The target is a DUF3791 domain-containing protein from Bacteroidales.

Target sequence: MSKETLNIIEYTIALVNEFAKRYGLSEEDSFQYIDKYNGMELINQCYEIMHTLSFSDSVEGMASYCRRNGGAL

Starting antibody Fv, with VH and VL each numbered sequentially: VH: EVQLVESGGGLVQPGGSLRLSCAASGFSIDDYIIHWVRQAPGKGLEWVAGIHPDEGSTYYADSVKGRFTISADTSKNTAYLQMNSLRAEDTAVYYCARPAVTERDRQGYWGQGTLVTVSS VL: DIQMTQSPSSLSASVGDRVTITCRASQDIVVLLAWYQQKPGKAPKLLISWGDILASGVPSRFSGSGSGTDFTLTISSLQPEDFATYYCQQLSNFPFTFGQGTKVEIK

Predicted structure:
């Protein structure tokens, strides 16, 4: 596993947890929601800019992306 | 209040050098990518260079690679653009900017710009 | 490098018109697109981030849409203060390239 892949995984875990806090979800429910609405693709394609943002900004971007893909949050 | 102030522009002959400064206040440049964007007279915006001061990563447009060097002094909360081997096509207003995605303000921060004129 | 192509290069419209400006990326940028407004002699001002998130203080007549490669900025009812040049910028990969700009003139 490359260092880059490990960094993306660590970022993803942190973002999922911050999303859970923002929306009052369990960590499992946060992951399932983000995954259902294609949010893992956002992270995988856009990591380079996303990891440079505050988690608050990244959570807002993720929530917006999930809503345009059908999410209710 | 977040503010970016560019300085160091002026008139220079082709082949000359200038160093631009971007002094930041109201936030730590450690926390953000700082960009330089330029605009030639009557033309569009061109991204020039970026730095992530905490990571030390630097990035350049092909048009300036090898001639320009972006750097940061986090103790002075200031980014710099060292411009060497200047050409007439480098004539532009140079803006420094912080990425446009901060949650609270969502306005993206740009300096006022500093004019660089490269002319014989 | 990701090239950004804006359309049209310029347009003239009347106060109250619906105006649309498009931006096409040469590669998939998901939603990492920003829109800026620039008035003569001023620095650019952020209008939209993440393809569709309205920046603070920007009137609700501005909206963004799109994902992947095709993005649109819409002004639902053009106002006199909207006379400006508009730029898109991708933030997916370095270098963070801009479109060539769209000049909006009020008839």
């Amino acid at each position: 596993m490359s260092k880059e892949t490990l960094n993306i995984i660590e970022y993803t875990i942190a973002l999922v947890n911050e999303f859970a806090k923002r929306y009052g979800l369990s960590e499992e429910d946060s992951f399932q929601y983000i995954d259902k609405y294609n949010g893992m693709e956002l992270i995988n394609q856009c990591y380079e800019i996303m990891h440079t943002l505050s988690f608050s900004d990244s959570v807002e971007g993720m929530a917006s992306y999930c809503r345009r893909n059908g999410g209710a949050l | 209040e977040v503010q970016l102030v560019e300085s160091g522009g002026g008139l220079v002959q082709p082949g000359g050098s200038l160093r631009l400064s971007c002094a930041a206040s109201g936030f730590s440049i450690d926390d953000y990518i700082i960009h330089w964007v330029r605009q030639a007279p009557g033309k569009g915006l061109e991204w020039v260079a970026g730095i992530h001061p905490d990571e030390g990563s630097t990035y350049y447009a092909d048009s300036v690679k090898g001639r320009f060097t972006i750097s940061a002094d986090t103790s002075k909360n200031t980014a710099y653009l060292q411009m060497n081997s200047l050409r007439a096509e480098d004539t532009a207003v140079y803006y420094c900017a912080r990425p446009a995605v901060t949650e609270r303000d969502r306005q993206g921060y740009w300096g006022q710009g500093t004019l660089v004129t490269v002319s014989s | 490098d990701i090239q950004m192509t804006q359309s049209p290069s310029s347009l003239s419209a009347s106060v109250g018109d619906r105006v649309t400006i498009t931006c096409r990326a040469s590669q998939d940028i998901v939603v990492l697109l920003a829109w800026y407004q620039q008035k003569p002699g001023k620095a650019p001002k952020l209008l939209i981030s993440w393809g569709d998130i309205l920046a603070s203080g920007v009137p609700s007549r501005f909206s963004g849409s799109g994902s992947g490669t095709d993005f649109t900025l819409t002004i639902s009812s053009l106002q006199p203060e909207d006379f400006a040049t508009y730029y898109c910028q991708q933030l997916s990969n370095f270098p963070f390239t801009f479109g060539q700009g769209t000049k909006v003139e009020i008839k």

All structures and binding outcomes here were predicted by computation, and none was measured in an assay.

## Variant 1: VH E103K

VH E103, in CDR-H3, sat near the like charge of target E60. The predicted binding outlook for E103K was neutral, and the baseline stayed. The lysine packed against E60 and formed a salt bridge, but a charge pair that probably remained exposed to water may have been worth little.

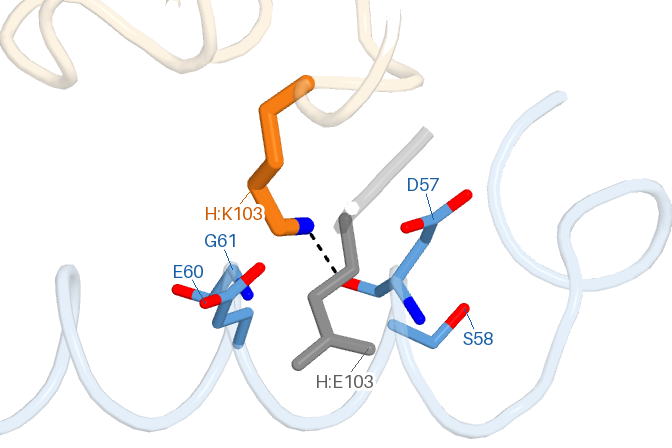
VH E103K, overlaid near target D57, S58, E60 and G61, with the old side chain gray, the new one orange and target residues blue. In every panel, a dashed line is a polar contact in that particular model; a bond that most other predictions lack is treated as absent in the text.

## Variant 2: VH V101P

VH V101, also in CDR-H3, rested against L53 in a target loop. In this binder, V101P did not alter predicted binding and was not kept. Proline only grazed target D57 and E60, while VH E103 no longer crowded E60. Lost packing and eased repulsion may have cancelled.

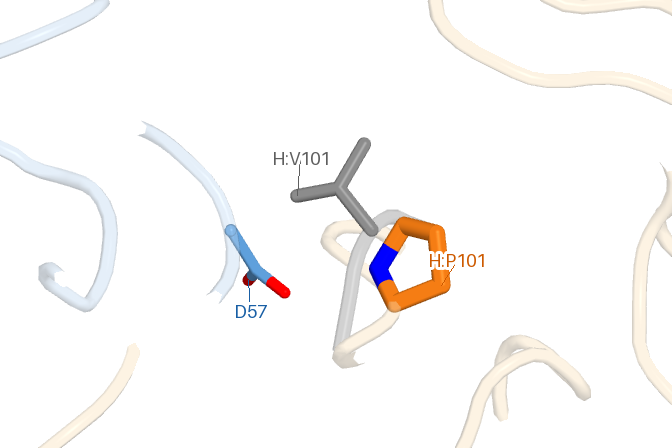
VH V101P, old binder overlaid on the new pose, beside target D57.

## Variant 3: VH E103N and VL S92N

This pair neutralized VH E103, near target E60, and enlarged VL S92, which brushed target Q45 and E48. The variant was predicted to bind about as well as the baseline, which stood. VH N103 skimmed target D57, and VL N92 skimmed Q45 and C46. Again, removing the repulsion brought no evident benefit.

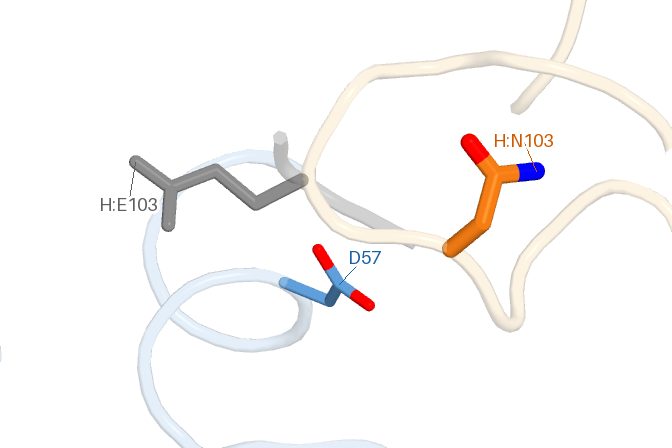
VH E103N, overlaid beside target D57.

## Variant 4: VL V31W

VL V31, in CDR-L1, packed against Y65 and R68 on a target helix. The binder bearing V31W was predicted to engage less tightly than the baseline and was dropped. No reliable pose emerged, so the new contacts were unknown; the indole may simply have been too bulky.

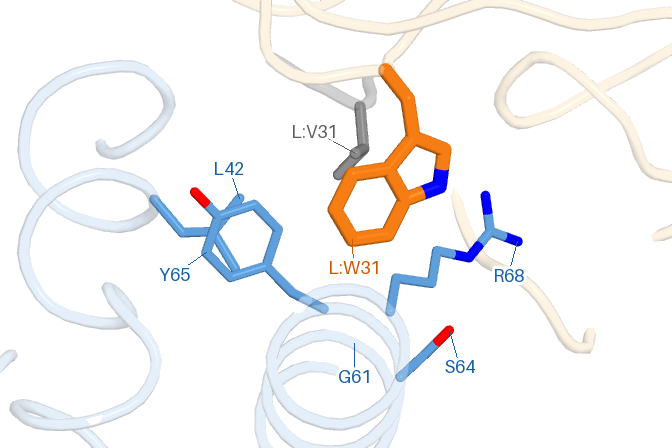
VL V31W with target L42, G61, S64, Y65 and R68.

## Variant 5: VH I33P and VL F96W

VH I33, in CDR-H1, lay against target T52, and VL F96, in CDR-L3, against target I49. The computed outlook for the pair was neutral, leaving the baseline in place. Proline made no steady contact, tryptophan still covered I49, and VH H52 gained a hydrogen bond to T52, perhaps compensating for the missing isoleucine.

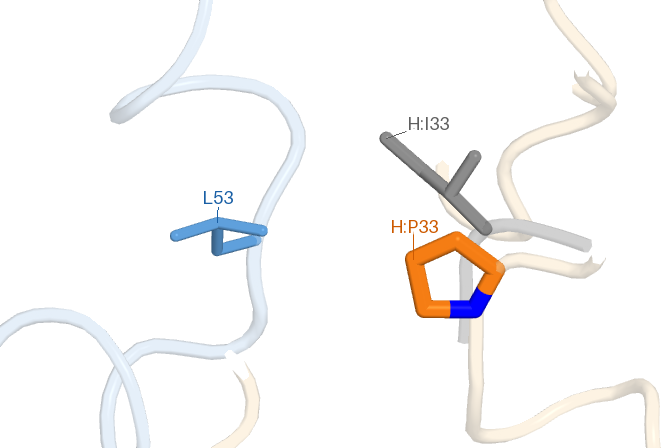
VH I33P, overlaid near target L53.

## Variant 6: VH I33K and VL L32S

VH I33 touched target T52, while VL L32, in CDR-L1, packed on target C46 and I49. Together the swaps reduced predicted binding and were discarded. The complex could not be placed with confidence. Both swaps made a hydrophobic contact residue polar, and either could have been responsible.

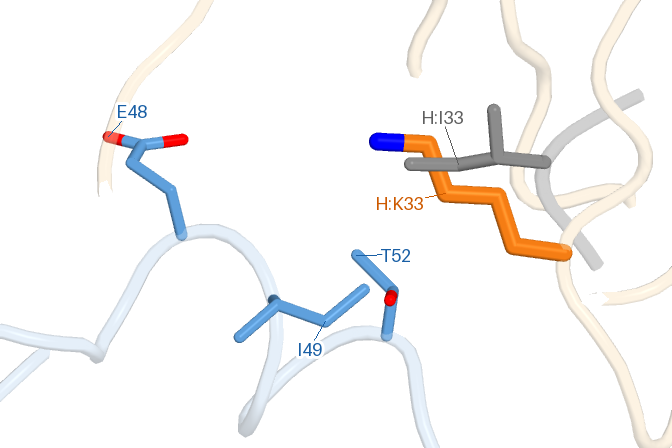
VH I33K with target E48, I49 and T52.

## Variant 7: VH D31H/V101D

VH D31, in CDR-H1, just reached target T52, and VH V101 packed on target L53. The D31H/V101D variant was predicted to bind better and became the baseline.

H31 remained marginal, but D101 hydrogen-bonded to target S54 and S56. VH T102 bonded to the backbone of target S56 and D57, and VH E103 bonded through its own backbone to S56 and no longer sat close to E60. A carboxylate suits serine hydroxyls at the start of a helix, so this network was a plausible cause, though neither swap was tested alone.

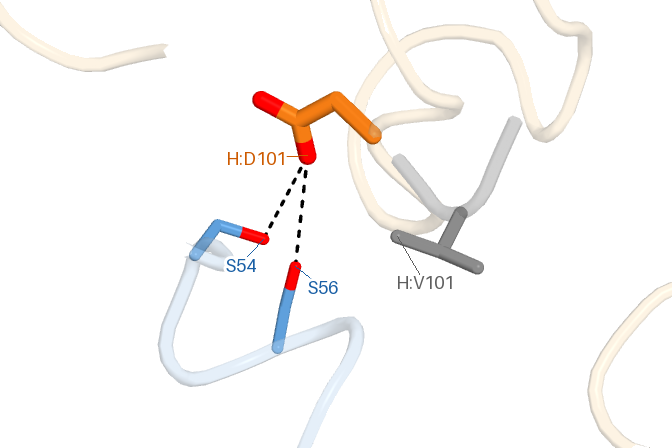
VH V101D, overlaid beside target S54 and S56.

## Variant 8: VH I33L

VH I33 still leaned on target T52. With leucine there, the binder was predicted to engage as tightly as the baseline, which was retained. L33 made only glancing contact with target I49 and T52, suggesting that close packing here mattered little.

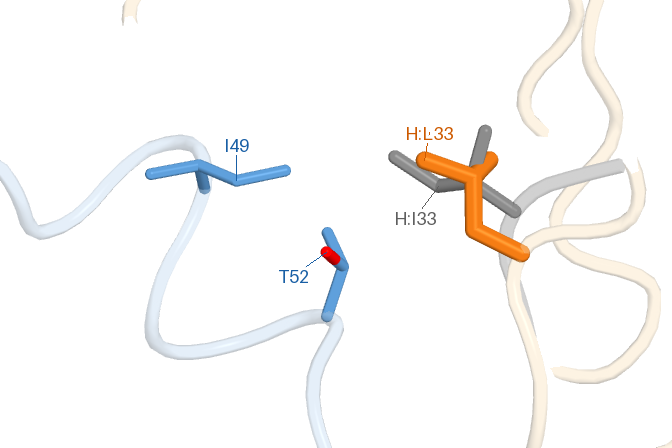
VH I33L with target I49 and T52.

## Variant 9: VL I53S

VL I53, in CDR-L2, lay across target E60 and S64. The predicted outlook for I53S was negative, and it was set aside. The pose was too uncertain to read. Serine probably offered too little surface to cover this stretch of helix, polar though those target residues are.

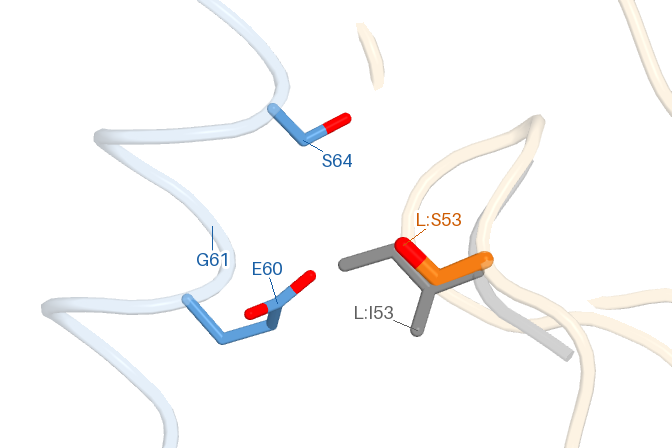
VL I53S with target E60, G61 and S64.

## Variant 10: VL L91F

VL L91, in CDR-L3, made slight contact with target I49. In this binder, L91F greatly boosted predicted binding, and it joined the baseline.

The ring itself hardly touched I49, but VL F94 now packed on that residue. VH T102 lost its bond to the target D57 backbone, and VH E103 its packing on S56. The benefit seemed indirect: phenylalanine may have braced CDR-L3 in a shape that better enclosed I49.

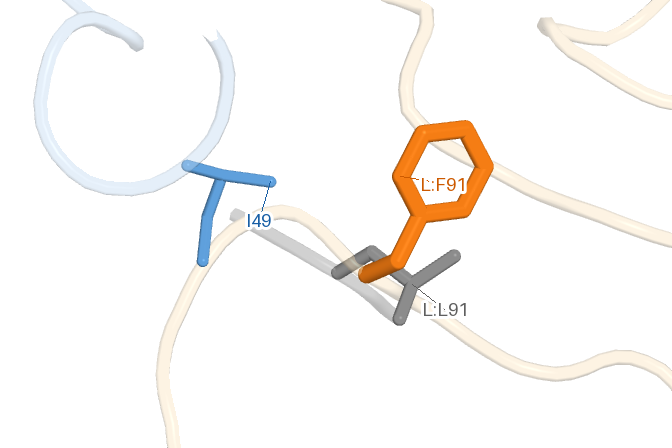
VL L91F beside target I49.

## Variant 11: VH E55K and VL L32I

VH E55, in CDR-H2, hydrogen-bonded to target H51, and VL L32 packed on target C46 and I49. This variant was predicted to bind far worse and was not kept. Lysine lay against H51 and T52 without that bond, and isoleucine held C46 but lost I49. The bond from VH D101 to target S56 and the packing of VL W50 on target M50 also went. Both swaps gave up a contact, so either might have contributed.

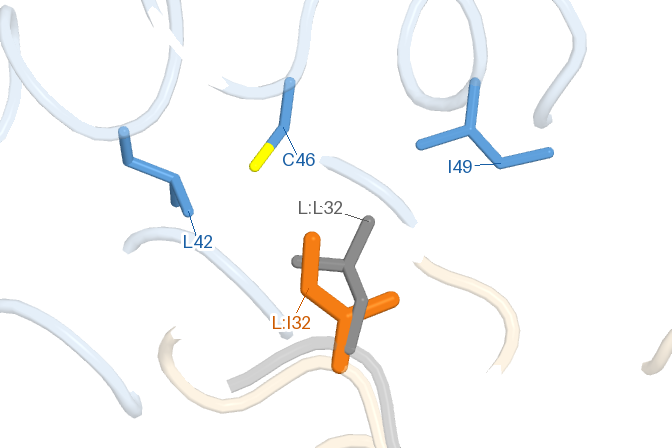
VL L32I with target L42, C46 and I49.

## Variant 12: VH E55T

Here VH E55, the partner of target H51, was changed alone. The binder bearing E55T was expected to engage less tightly, so the baseline held. Threonine had no stable target contact, although VH E103 regained its packing on target S56. Glutamate probably supplied both the reach and the acceptor that H51 needed, a combination lysine also lacked.

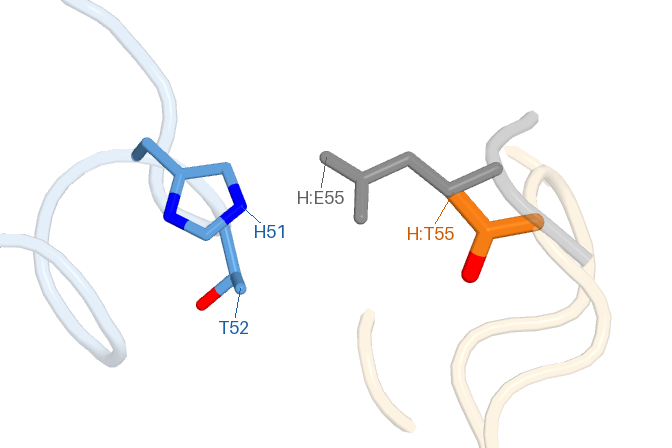
VH E55T with target H51 and T52.

## Variant 13: VL F91I

VL F91 sat at the fringe of target I49. The predicted outlook for F91I was strongly negative, and phenylalanine stayed. Isoleucine grazed I49 just as lightly, while VH D101 lost its bond to target S56. Direct contact could not explain the drop, but with both leucine and isoleucine trailing phenylalanine, a structural role for the ring looked likely.

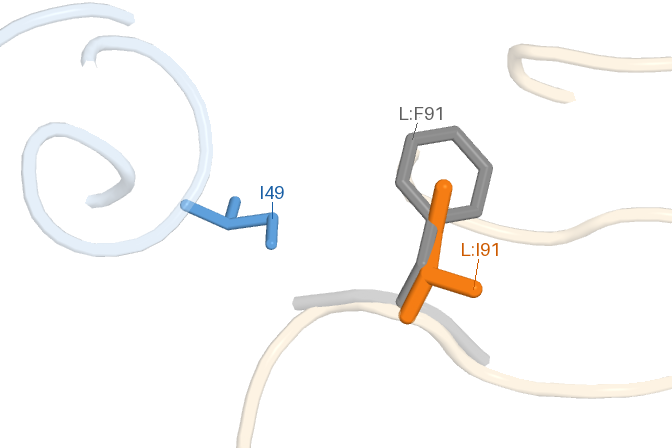
VL F91I beside target I49.

## Variant 14: VL V31I

VL V31 packed on target Y65 and R68. In this binder, V31I improved predicted binding and was carried forward. Isoleucine kept both partners, while VL W50 gained a hydrogen bond to the target D57 backbone and lost its packing on M50. One extra carbon probably filled the space more snugly, where tryptophan may have overfilled it.

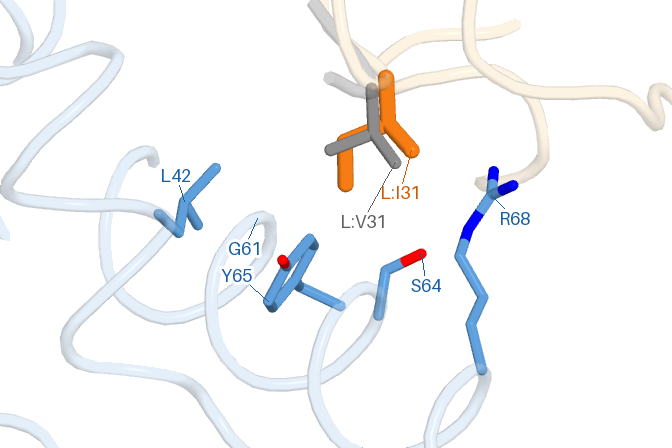
VL V31I with target L42, G61, S64, Y65 and R68.

## Variant 15: VL N93M

VL N93, in CDR-L3, brushed target I49. The N93M variant was predicted to bind about as well, and asparagine was retained. Methionine likewise only brushed I49, so its added hydrophobic surface apparently went unused.

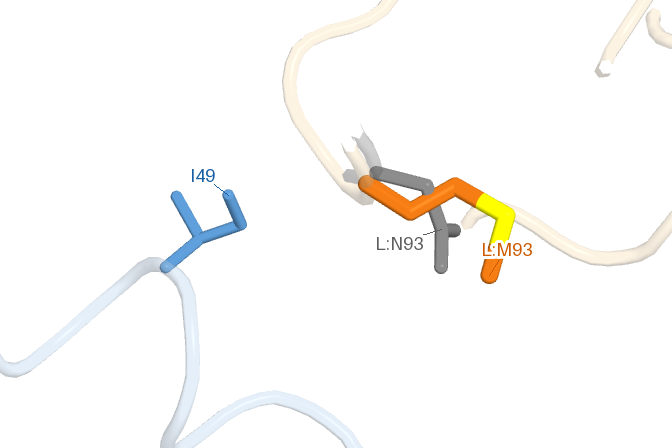
VL N93M beside target I49.

## Variant 16: VL I31R/F96Y

VL I31 lay against target Y65 and R68, and VL F96 against target I49. The binder bearing I31R/F96Y was predicted to engage far less tightly and was dropped.

Both new residues kept those contacts. Arginine added a hydrogen bond to target S64 but brought its charge close to R68. VL W50 regained target M50 yet lost backbone-mediated bonds with D57 and R68, and VL V30 left Q45. Repulsion seemed the likeliest cause, though a cost from the tyrosine hydroxyl could not be excluded.

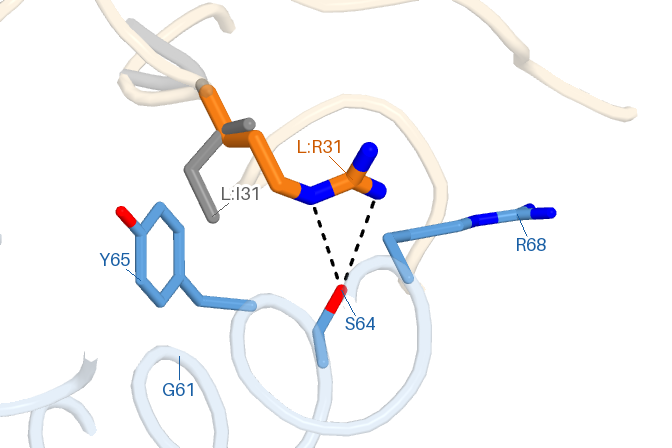
VL I31R with target G61, S64, Y65 and R68.

## Variant 17: VH D101V/Q107G

VH D101 hydrogen-bonded to target S56, whereas VH Q107, also in CDR-H3, had no steady partner. The computed outlook was neutral, and the baseline was unchanged. Valine merely grazed target D57, and glycine stayed out of contact. VL W50 lost a bond to D57, and VH R104 approached the like charge of target R22. The contacts did not explain the tie: either aspartate mattered less by this stage, or glycine offset its loss.

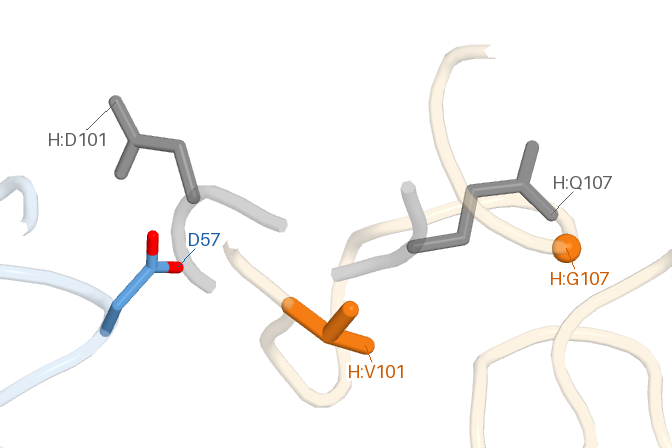
VH D101V/Q107G, overlaid with target D57.

## Variant 18: VH A100P and VL L32D

VH A100, in CDR-H3, lightly touched target S54 and D57, and VL L32 packed on target C46 and I49. Together the swaps reduced predicted binding and were not adopted. Proline kept the same light contacts, but aspartate lost I49 and only skimmed target L42 and C46. New packing of VL I31 on L42 and VL W50 on target E60 did not compensate. A charge on this hydrophobic patch was the more likely problem, although proline could also have distorted CDR-H3.

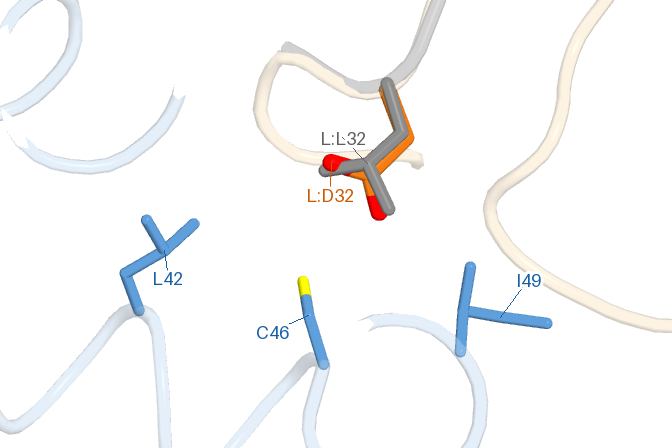
VL L32D with target L42, C46 and I49.

## The final design

The best design was variant 14, carrying VH D31H/V101D and VL V31I/L91F. It was predicted to bind far better than the start, with a confidently modelled interface.

Final sequence: VH: EVQLVESGGGLVQPGGSLRLSCAASGFSIDHYIIHWVRQAPGKGLEWVAGIHPDEGSTYYADSVKGRFTISADTSKNTAYLQMNSLRAEDTAVYYCARPADTERDRQGYWGQGTLVTVSS VL: DIQMTQSPSSLSASVGDRVTITCRASQDIVILLAWYQQKPGKAPKLLISWGDILASGVPSRFSGSGSGTDFTLTISSLQPEDFATYYCQQFSNFPFTFGQGTKVEIK

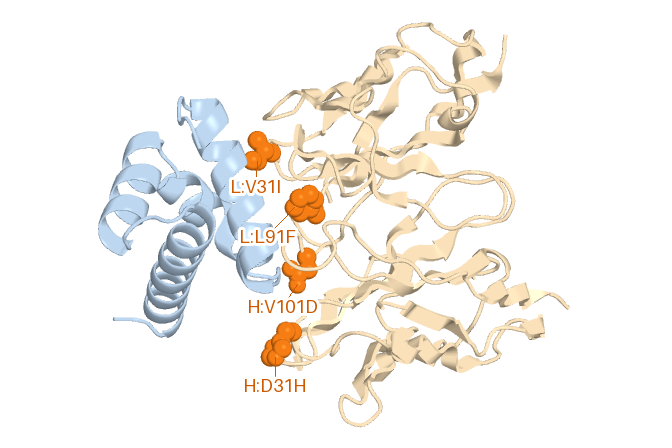
The final complex, with the target pale blue, the binder pale orange and side chains differing from the start as orange spheres.

## What the target wants

The predictions favored an interface carried mainly by hydrophobic VL side chains. VL V30 and L32 covered target C46, and L32, F94 and F96 gathered around target I49. VL 91 did best as phenylalanine, probably as a support. On the other helix, a medium aliphatic residue suited VL 31 against target Y65 and R68, and isoleucine suited VL 53 against E60 and S64. VL W50, which packed on target L53, D57 and G61, and VL D52, which bonded to S64 and formed a salt bridge with R68, were never varied.

VH supplied polar contacts, with D101 and T102 bonding to target S56, though the aspartate was not shown to be essential. Glutamate was favored at VH 55, even though its bond to target H51 was not evident in the final model. VH H52 packed on target T52. VH 33, VH 103 and VL 93 tolerated some change without predicted gain.

The predictions argued against a very bulky residue at VL 31, an aliphatic one at VL 91, and shortening VL I53 or VH E55. Less certainly, because those swaps came in pairs, they also disfavored positive charge beside target R68 and replacing VL L32.